The target is acylphosphatase from Bacillus pumilus, a small enzyme that hydrolyses acyl phosphates. The site considered here spans a helix, the loop leading into it, a second loop nearby and the strand that ends the chain.

The target's sequence is: MIHYHAIITGRVQGVGFRYFVQGEAVNRGMKGWVRNTDEGHVELKVEGEQQEVLDFLKTVRKGSPFSKVTDMQMEQLPEFAHYQDFRIKG

The binder is a nanobody, which starts as: EVQLVESGGGLVQPGRSLTLSCAASGFTISGYAVGWYRQAPGKQRELVAIIDSEGTGYADSVKGRFTISRDNAKNSIYLQMNSLRPEDTALYYCAIWRPLRDSSGETYFKYYWGQGTQVTVSS

The two are predicted to dock like this:
Amino acid sequence: MIHYHAIITGRVQGVGFRYFVQGEAVNRGMKGWVRNTDEGHVELKVEGEQQEVLDFLKTVRKGSPFSKVTDMQMEQLPEFAHYQDFRIKG
Amino acid sequence: EVQLVESGGGLVQPGRSLTLSCAASGFTISGYAVGWYRQAPGKQRELVAIIDSEGTGYADSVKGRFTISRDNAKNSIYLQMNSLRPEDTALYYCAIWRPLRDSSGETYFKYYWGQGTQVTVSS
């Protein structure tokens, strides 16, 4: 089990990207959340099985057909939050 | 109780059109983000189209052929599918994202989807 924090940069707001991210997380049994930031980025936190989390993050970095991801900053977190689902936060 | 019921699926020939409908009950869809997913056998579910407060988005595979719309008065969501291809064969689900508040007062969106309606595009 691992826990990651990521900031995704690019044309990622106003294009359905958060809904793409949530769909991928649910498909893989990932828990956490995703939100739009005031700076125009997308922020997420995710917990799950190590390989599934890494695969999920690769898919997010690739982006959706609706978006253009230009950068992704990632950090593994030392503590678990024990999320119960994967939410889109407002 | 929140319920979403898809309809309008069927067997159609390539190149033809089909309109999917999704009736929502137990809540009013006005102001929510709404969308359509599809899942072909042996594949992961794919977001096909979405309307939210910021605009409308389509997957590249359907852009120019599919149109999502909503009718708030009928509490319904639609997907117009034109120029259908065998690759569009899938179970189609409508989806909504309902705004809720957590214990700290922060807004989050809980998703819901229905049981789906089958679209089969074949000669």

Residues are numbered sequentially along each chain, not by an antibody scheme. Nothing here is measured in a laboratory: every structure and every effect is a computed prediction. Each design makes replacements in the reference, the best binder so far, and is compared with it.

What happens on changing threonine 107 to arginine in the binder's CDR3 loop, where the backbone hydrogen bonds to that of target Gly90? The replacement is predicted to be tolerated, without gain, so the starting design remains the reference. Arg107 keeps the same bond, which probably depends little on the side chain.

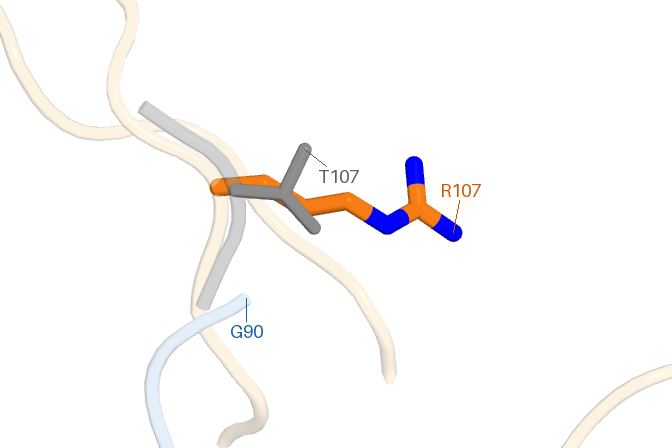
Threonine 107 to arginine beside target Gly90, with the old side chain gray, the new one orange and the target blue. In every panel, a dashed line is a polar contact in that particular model; the description keeps to bonds found in a majority of the models.

How does the binder fare with aspartate 52 to threonine in CDR2 and tyrosine 108 to aspartate in CDR3? Asp52 rests against target Tyr19, and Tyr108 against target Arg87 and Lys89. Predicted binding is weaker. The binder cannot be placed reliably, so no contacts show which replacement is responsible.

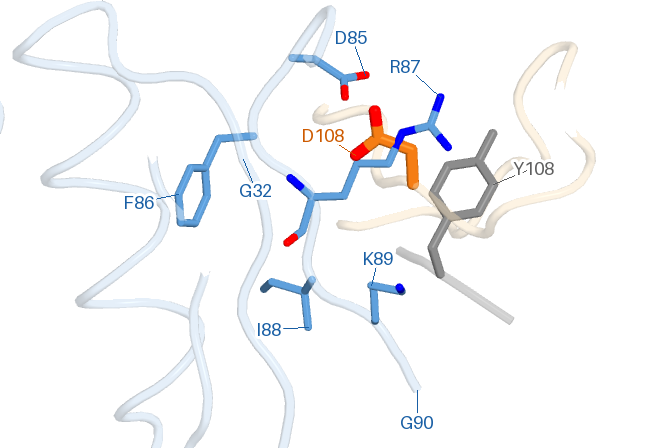
Tyrosine 108 to aspartate, laid onto the earlier pose, near target Asp85, Arg87 and Lys89.

What follows from tyrosine 58 to phenylalanine, at a CDR2 position that only grazes target Phe66? Predicted affinity is about the same, and the reference stays. The contact remains marginal, suggesting that the missing hydroxyl contributes little.

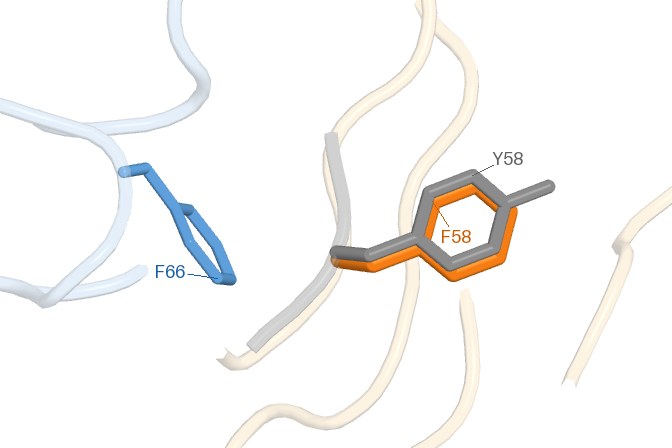
Tyrosine 58 to phenylalanine beside target Phe66.

What if threonine 107 to leucine accompanies tyrosine 108 to phenylalanine? Thr107 bonds to target Gly90, while Tyr108 lies against target Arg87 and Lys89. The pair is predicted to be tolerated, but is not kept. Leu107 retains the backbone bond and leans on Gly90, Phe108 holds Arg87 but not Lys89, and binder Asp102 gains a salt bridge to Arg87. The ring without its hydroxyl seems sufficient.

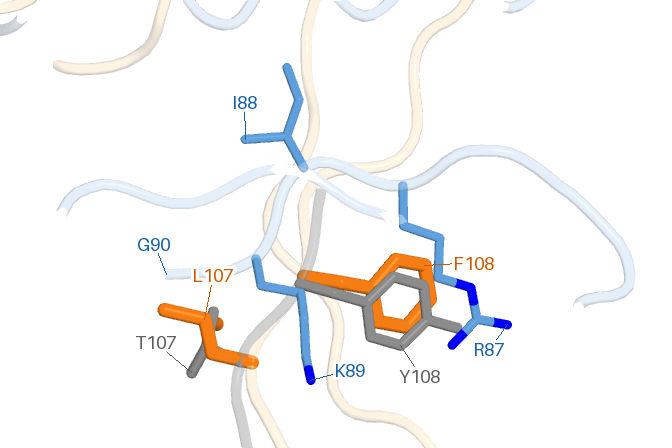
Threonine 107 to leucine and tyrosine 108 to phenylalanine along target Arg87 to Gly90.

Binder Glu54, in CDR2, touches target Gly14 and hydrogen bonds to its backbone, so what does glutamate 54 to histidine do? Predicted binding is essentially unchanged, and the reference stands. His54 touches Gly14 without the hydrogen bond, which therefore appears dispensable.

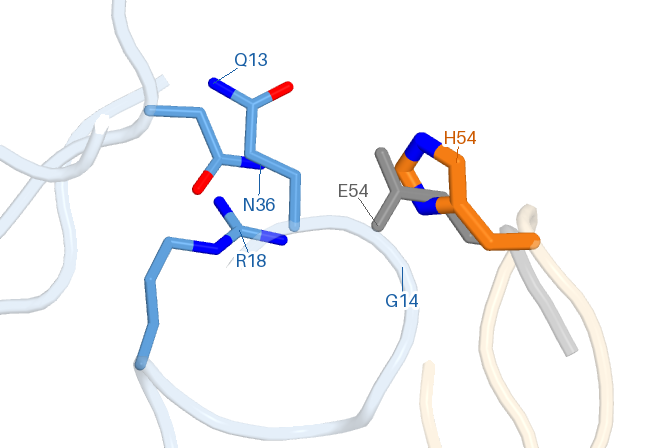
Glutamate 54 to histidine near target Gln13, Gly14 and Arg18.

What about tryptophan 97 to isoleucine, in CDR3? Trp97 lies against target Tyr19 and hydrogen bonds to target Gln22. This design is expected to be a weaker binder, and its pose is uncertain. Isoleucine is hydrophobic too, but lacks the broad ring and its hydrogen bond donor, which probably suit this face of the helix.

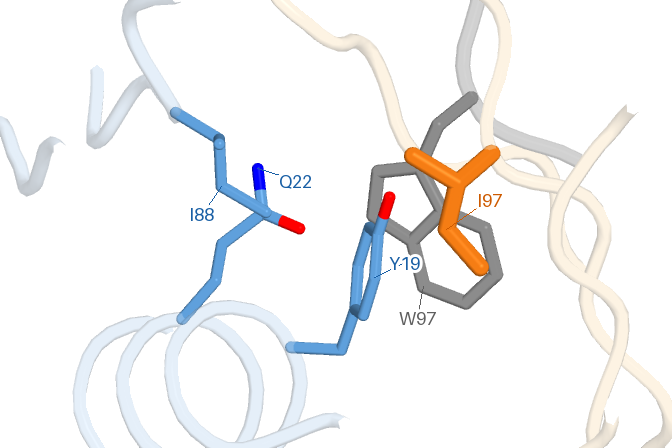
Tryptophan 97 to isoleucine with target Tyr19, Gln22 and Ile88.

How do aspartate 52 to glutamate and tyrosine 111 to asparagine act together? Asp52 touches target Tyr19, and Tyr111, in CDR3, covers target Gln22 and Val26. Predicted affinity increases greatly, and this design becomes the reference.

Glu52 contacts target Gly14, Gly16 and Tyr19, hydrogen bonds to the Gly16 backbone and forms a salt bridge with target Arg18, while Asn111 hardly reaches Gln22. Binder Gln44 gains a bond to the backbone of target Asn27 and binder Ile50 gains contact with Gly16, though binder Glu54 loses its bond to Gly14. Glutamate's extra methylene plausibly brings its charge within reach of the loop, but this design does not separate the two replacements.

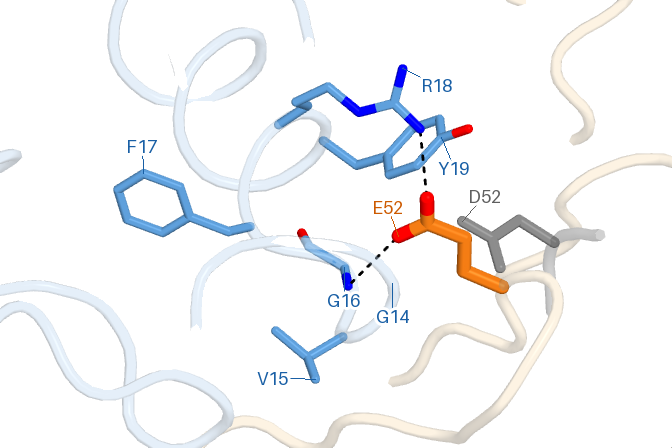
Aspartate 52 to glutamate beside target Gly14, Gly16, Arg18 and Tyr19.

What comes of isoleucine 50 to valine with aspartate 102 to tryptophan? Ile50, in CDR2, now sits among target Gly16, Tyr19 and Phe66, and Asp102, in CDR3, pairs with target Arg87. Predicted binding is much weaker. Val50 keeps only Tyr19, and Trp102 merely brushes Arg87, so both looser packing and the lost salt bridge may contribute.

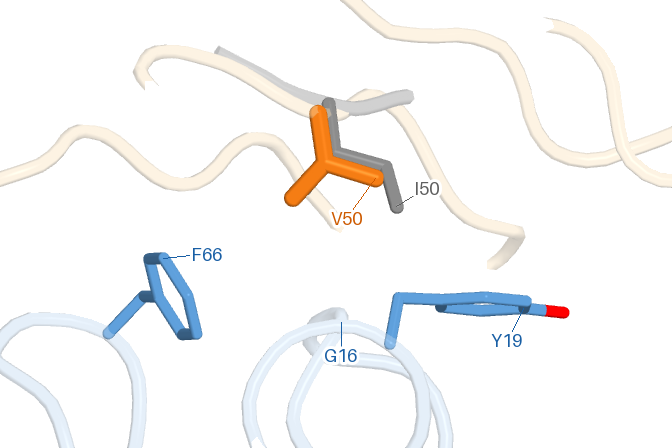
Isoleucine 50 to valine among target Gly16, Tyr19 and Phe66.

And isoleucine 50 to alanine with glutamate 52 to aspartate? Both old residues touch target Gly16 and Tyr19, and Glu52 also pairs with target Arg18. The combination is predicted to destabilize the complex severely. Ala50 makes no lasting contact, while Asp52 keeps the salt bridge and bonds to Tyr19 but misses the loop backbone. Charge without reach may not be enough, though the loss at position 50 could matter as much.

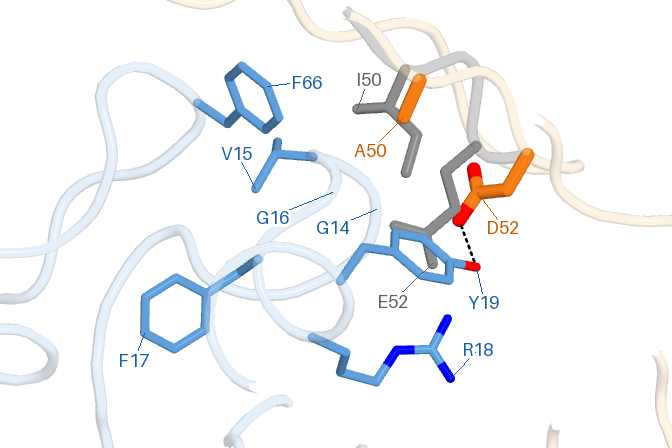
Isoleucine 50 to alanine and glutamate 52 to aspartate near target Gly16, Arg18, Tyr19 and Phe66.

What does alanine 59 to valine do, at a CDR2 position that scarcely meets target Pro65? It is predicted to be advantageous, and Val59 joins the reference. Valine is just as marginally in touch with Pro65, so the contacts do not explain the gain.

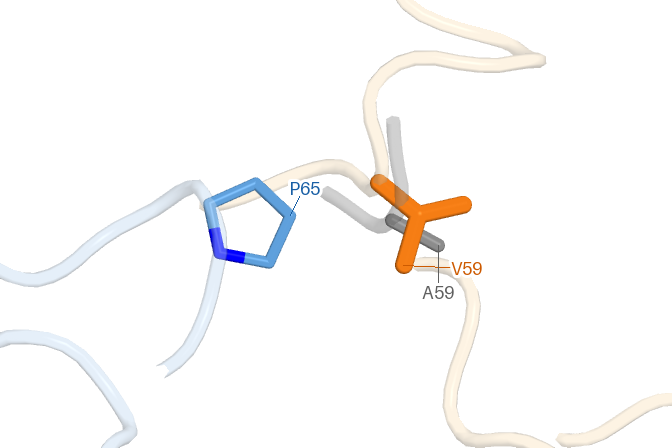
Alanine 59 to valine beside target Pro65.

How does a design with tryptophan 97 to methionine and tyrosine 108 to lysine compare? Trp97 engages target Tyr19 and Gln22, and Tyr108 rests on target Arg87. Predicted affinity decreases sharply, and no dependable pose emerges. Two rings give way to flexible chains, and lysine may be repelled by Arg87, but their shares in the loss are unknown.

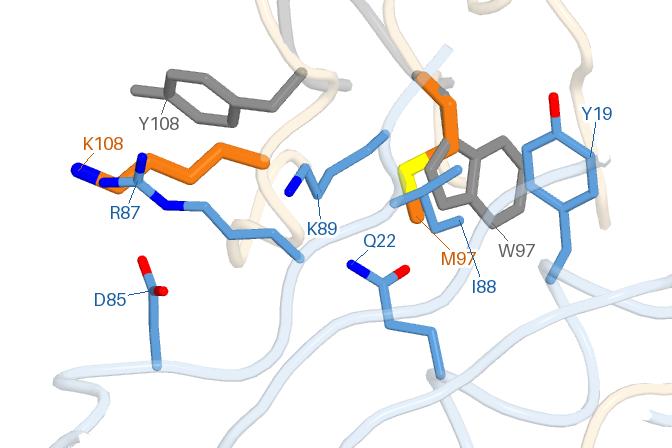
Tryptophan 97 to methionine and tyrosine 108 to lysine, laid onto the earlier pose, near target Tyr19, Gln22 and Arg87.

What if glutamate 52 to aspartate comes with phenylalanine 109 to serine? In this reference Glu52 bonds to the backbones of target Val15 and Gly16 and pairs with Arg18, while Phe109, in CDR3, lies against target Ile88 and shares a backbone bond with it. The design is expected to be a much weaker binder. Asp52 engages only Tyr19, and Ser109 keeps the backbone bond without the packing. Both side chains are probably too short to do the same work.

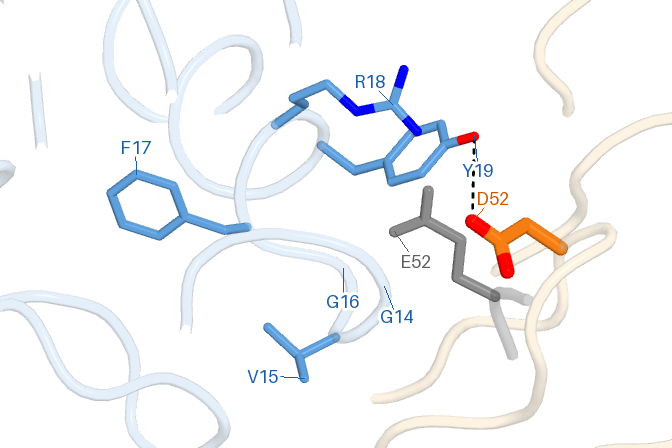
Glutamate 52 to aspartate beside target Val15, Gly16, Arg18 and Tyr19.

What is the effect of isoleucine 50 to valine with tyrosine 108 to histidine? Ile50 meets target Gly16, Tyr19 and Phe66, and Tyr108 meets target Arg87. The pair is predicted to be damaging. His108 still touches Arg87, but Val50 loses Tyr19, hinting that valine is too small to span all three partners.

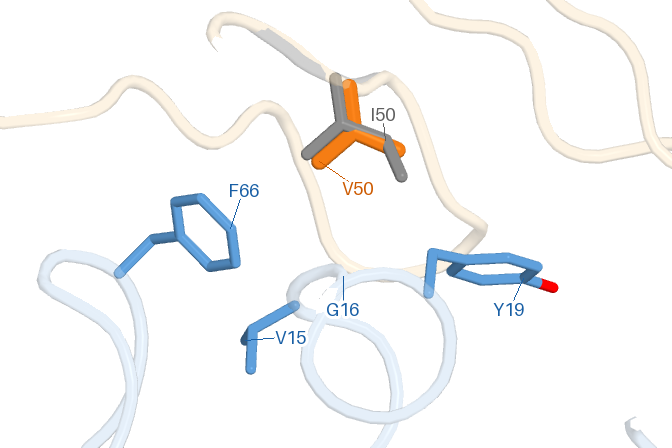
Isoleucine 50 to valine with target Val15, Gly16, Tyr19 and Phe66.

Binder Glu54 now touches target Gly14 and bonds to it backbone to backbone, so how does glutamate 54 to lysine fare? Predicted binding is stronger, and Lys54 is carried forward. Its contacts are the same and offer no explanation. One possibility is that a positive charge sits more comfortably near binder Glu52.

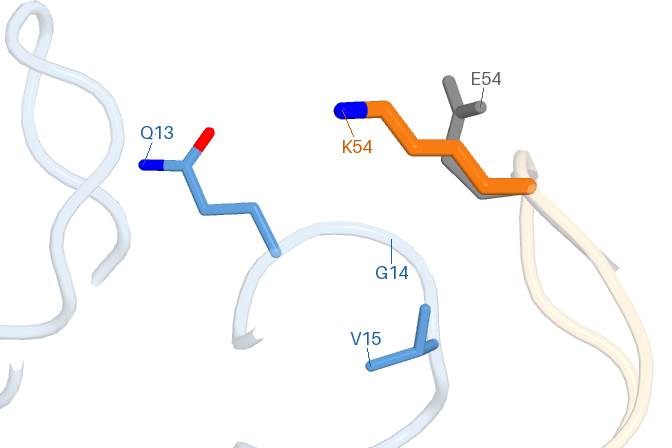
Glutamate 54 to lysine beside target Gln13, Gly14 and Val15.

What happens with tyrosine 108 to glutamate, where the ring lies against target Arg87? Predicted affinity decreases. Glu108 keeps that contact and adds a salt bridge, but also comes close to the negative charge of target Asp85. Repulsion and the loss of the ring probably outweigh the new pairing.

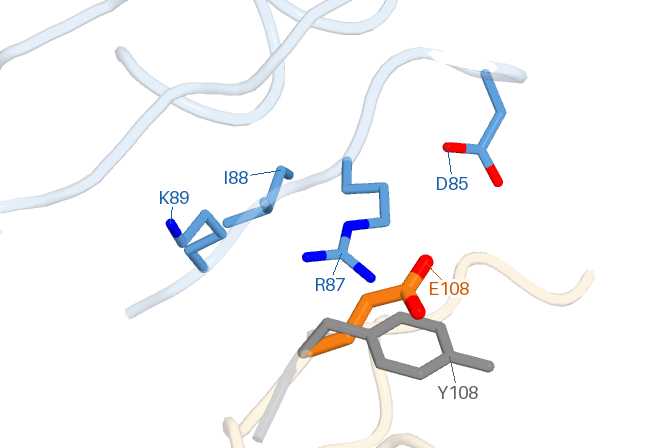
Tyrosine 108 to glutamate near target Asp85 and Arg87.

How about glutamate 52 to arginine with asparagine 111 to histidine? Glu52 holds the target's loop backbone and Arg18, whereas Asn111 only skims target Gln22. These replacements are predicted to be highly damaging. The binder shifts, Arg52 touches just target Val15, and His111 makes little contact. The framework's Gln44 and Leu47 also lose target Asn27 and Tyr19, respectively. A positive side chain likely fits poorly where backbone amides and an arginine invite a negative one.

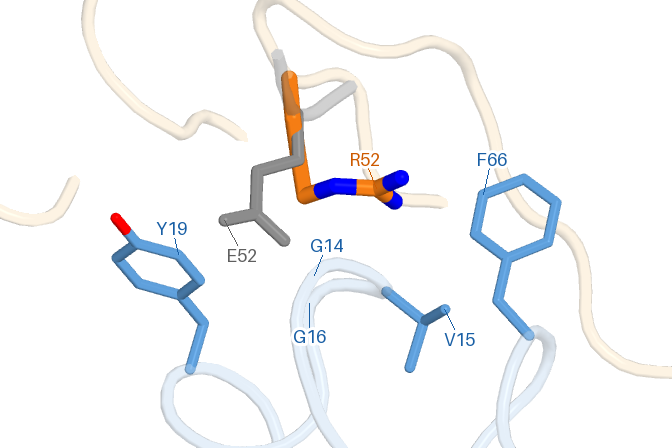
Glutamate 52 to arginine, with the old binder laid onto the new pose, near target Val15, Gly16 and Tyr19.

What results from isoleucine 50 to alanine with phenylalanine 109 to valine? Ile50 spans target Gly16, Tyr19 and Phe66, and Phe109 rests on target Ile88. Predicted binding is far weaker. Val109 retains both packing and its backbone bond, but Ala50 reaches only Phe66. That points toward position 50, although neither replacement is tested alone.

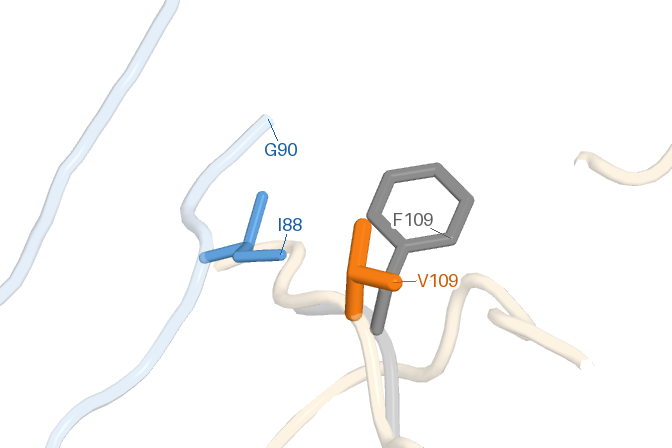
Phenylalanine 109 to valine beside target Ile88 and Gly90.

Where does glutamate 52 to asparagine lead when joined by glycine 57 to phenylalanine? Glu52 bonds to target Val15, Gly16 and Arg18, and Gly57, in CDR2, just brushes target Phe66. Predicted affinity decreases steeply, leaving no trustworthy pose. Asparagine lacks glutamate's charge and length, and a ring at position 57 may crowd the interface, so either could be the cause.

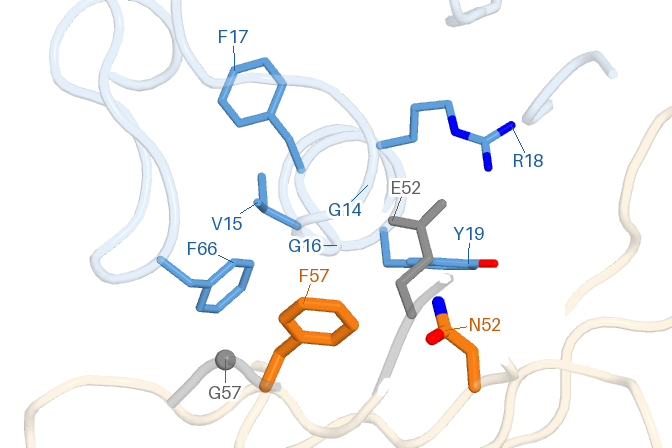
Glutamate 52 to asparagine and glycine 57 to phenylalanine near target Gly16, Arg18, Tyr19 and Phe66.

What do glycine 55 to asparagine and threonine 107 to arginine do together? In this reference Gly55, in CDR2, has only slight contact with target Gly14, as does Thr107 with target Lys89. They are predicted to stabilize the complex, and both are kept. Asn55 bonds to the Gly14 backbone as binder Lys54 lets go of it. Arg107 settles against target Gly90 with a backbone bond, and binder Glu106 gains contact with Lys89. Arg107 alone makes no predicted difference in the starting design, which hints at Asn55, but the surroundings have changed.

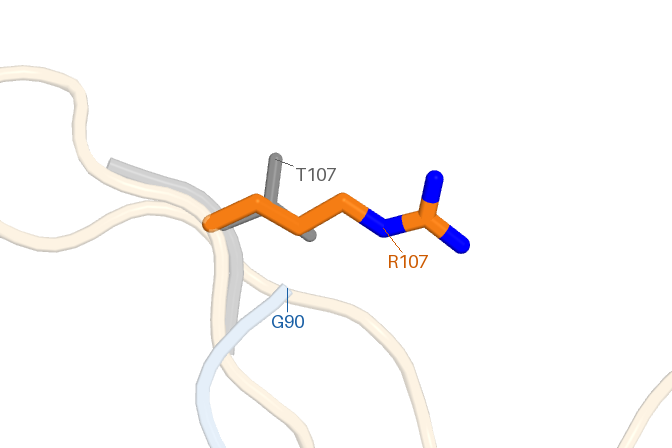
Threonine 107 to arginine beside target Gly90.

This design is the best overall and is expected to be a much stronger binder than the start. It carries Glu52, Lys54, Asn55, Val59, Arg107 and Asn111.

Its sequence is: EVQLVESGGGLVQPGRSLTLSCAASGFTISGYAVGWYRQAPGKQRELVAIIESKNTGYVDSVKGRFTISRDNAKNSIYLQMNSLRPEDTALYYCAIWRPLRDSSGERYFKNYWGQGTQVTVSS

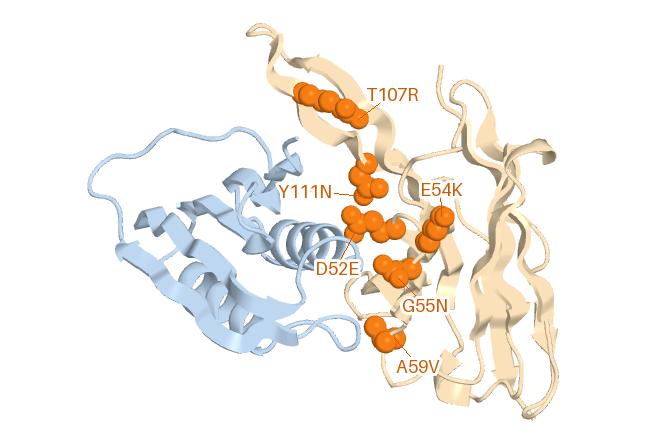
The whole final complex, with the target pale blue, the binder pale orange and side chains that differ from the start as orange spheres.

Against this target, the predictions favor a glutamate at binder position 52, long enough to reach the backbone of target Val15 and Gly16 while pairing with Arg18. Around target Tyr19 they favor bulky hydrophobic side chains, with isoleucine at binder position 50 and tryptophan at 97. Along the target's last strand they favor aromatic rings at binder positions 108 and 109, backbone bonds from 107 and 109, and acids at 102 and 106 facing target Arg87 and Lys89. Framework contacts with target Tyr19, Asn27 and Pro65 complete the interface. Much of this picture rests on paired replacements or modelled contacts alone.

Binder positions 54, 55, 58, 59 and 107 leave more room for variation, and Lys54 and Val59 each raise predicted affinity without adding contacts. The predictions argue against shrinking positions 50, 97 or 109, against shortening position 52 or removing or reversing its charge, and against placing a charge at 108, even when a salt bridge is on offer.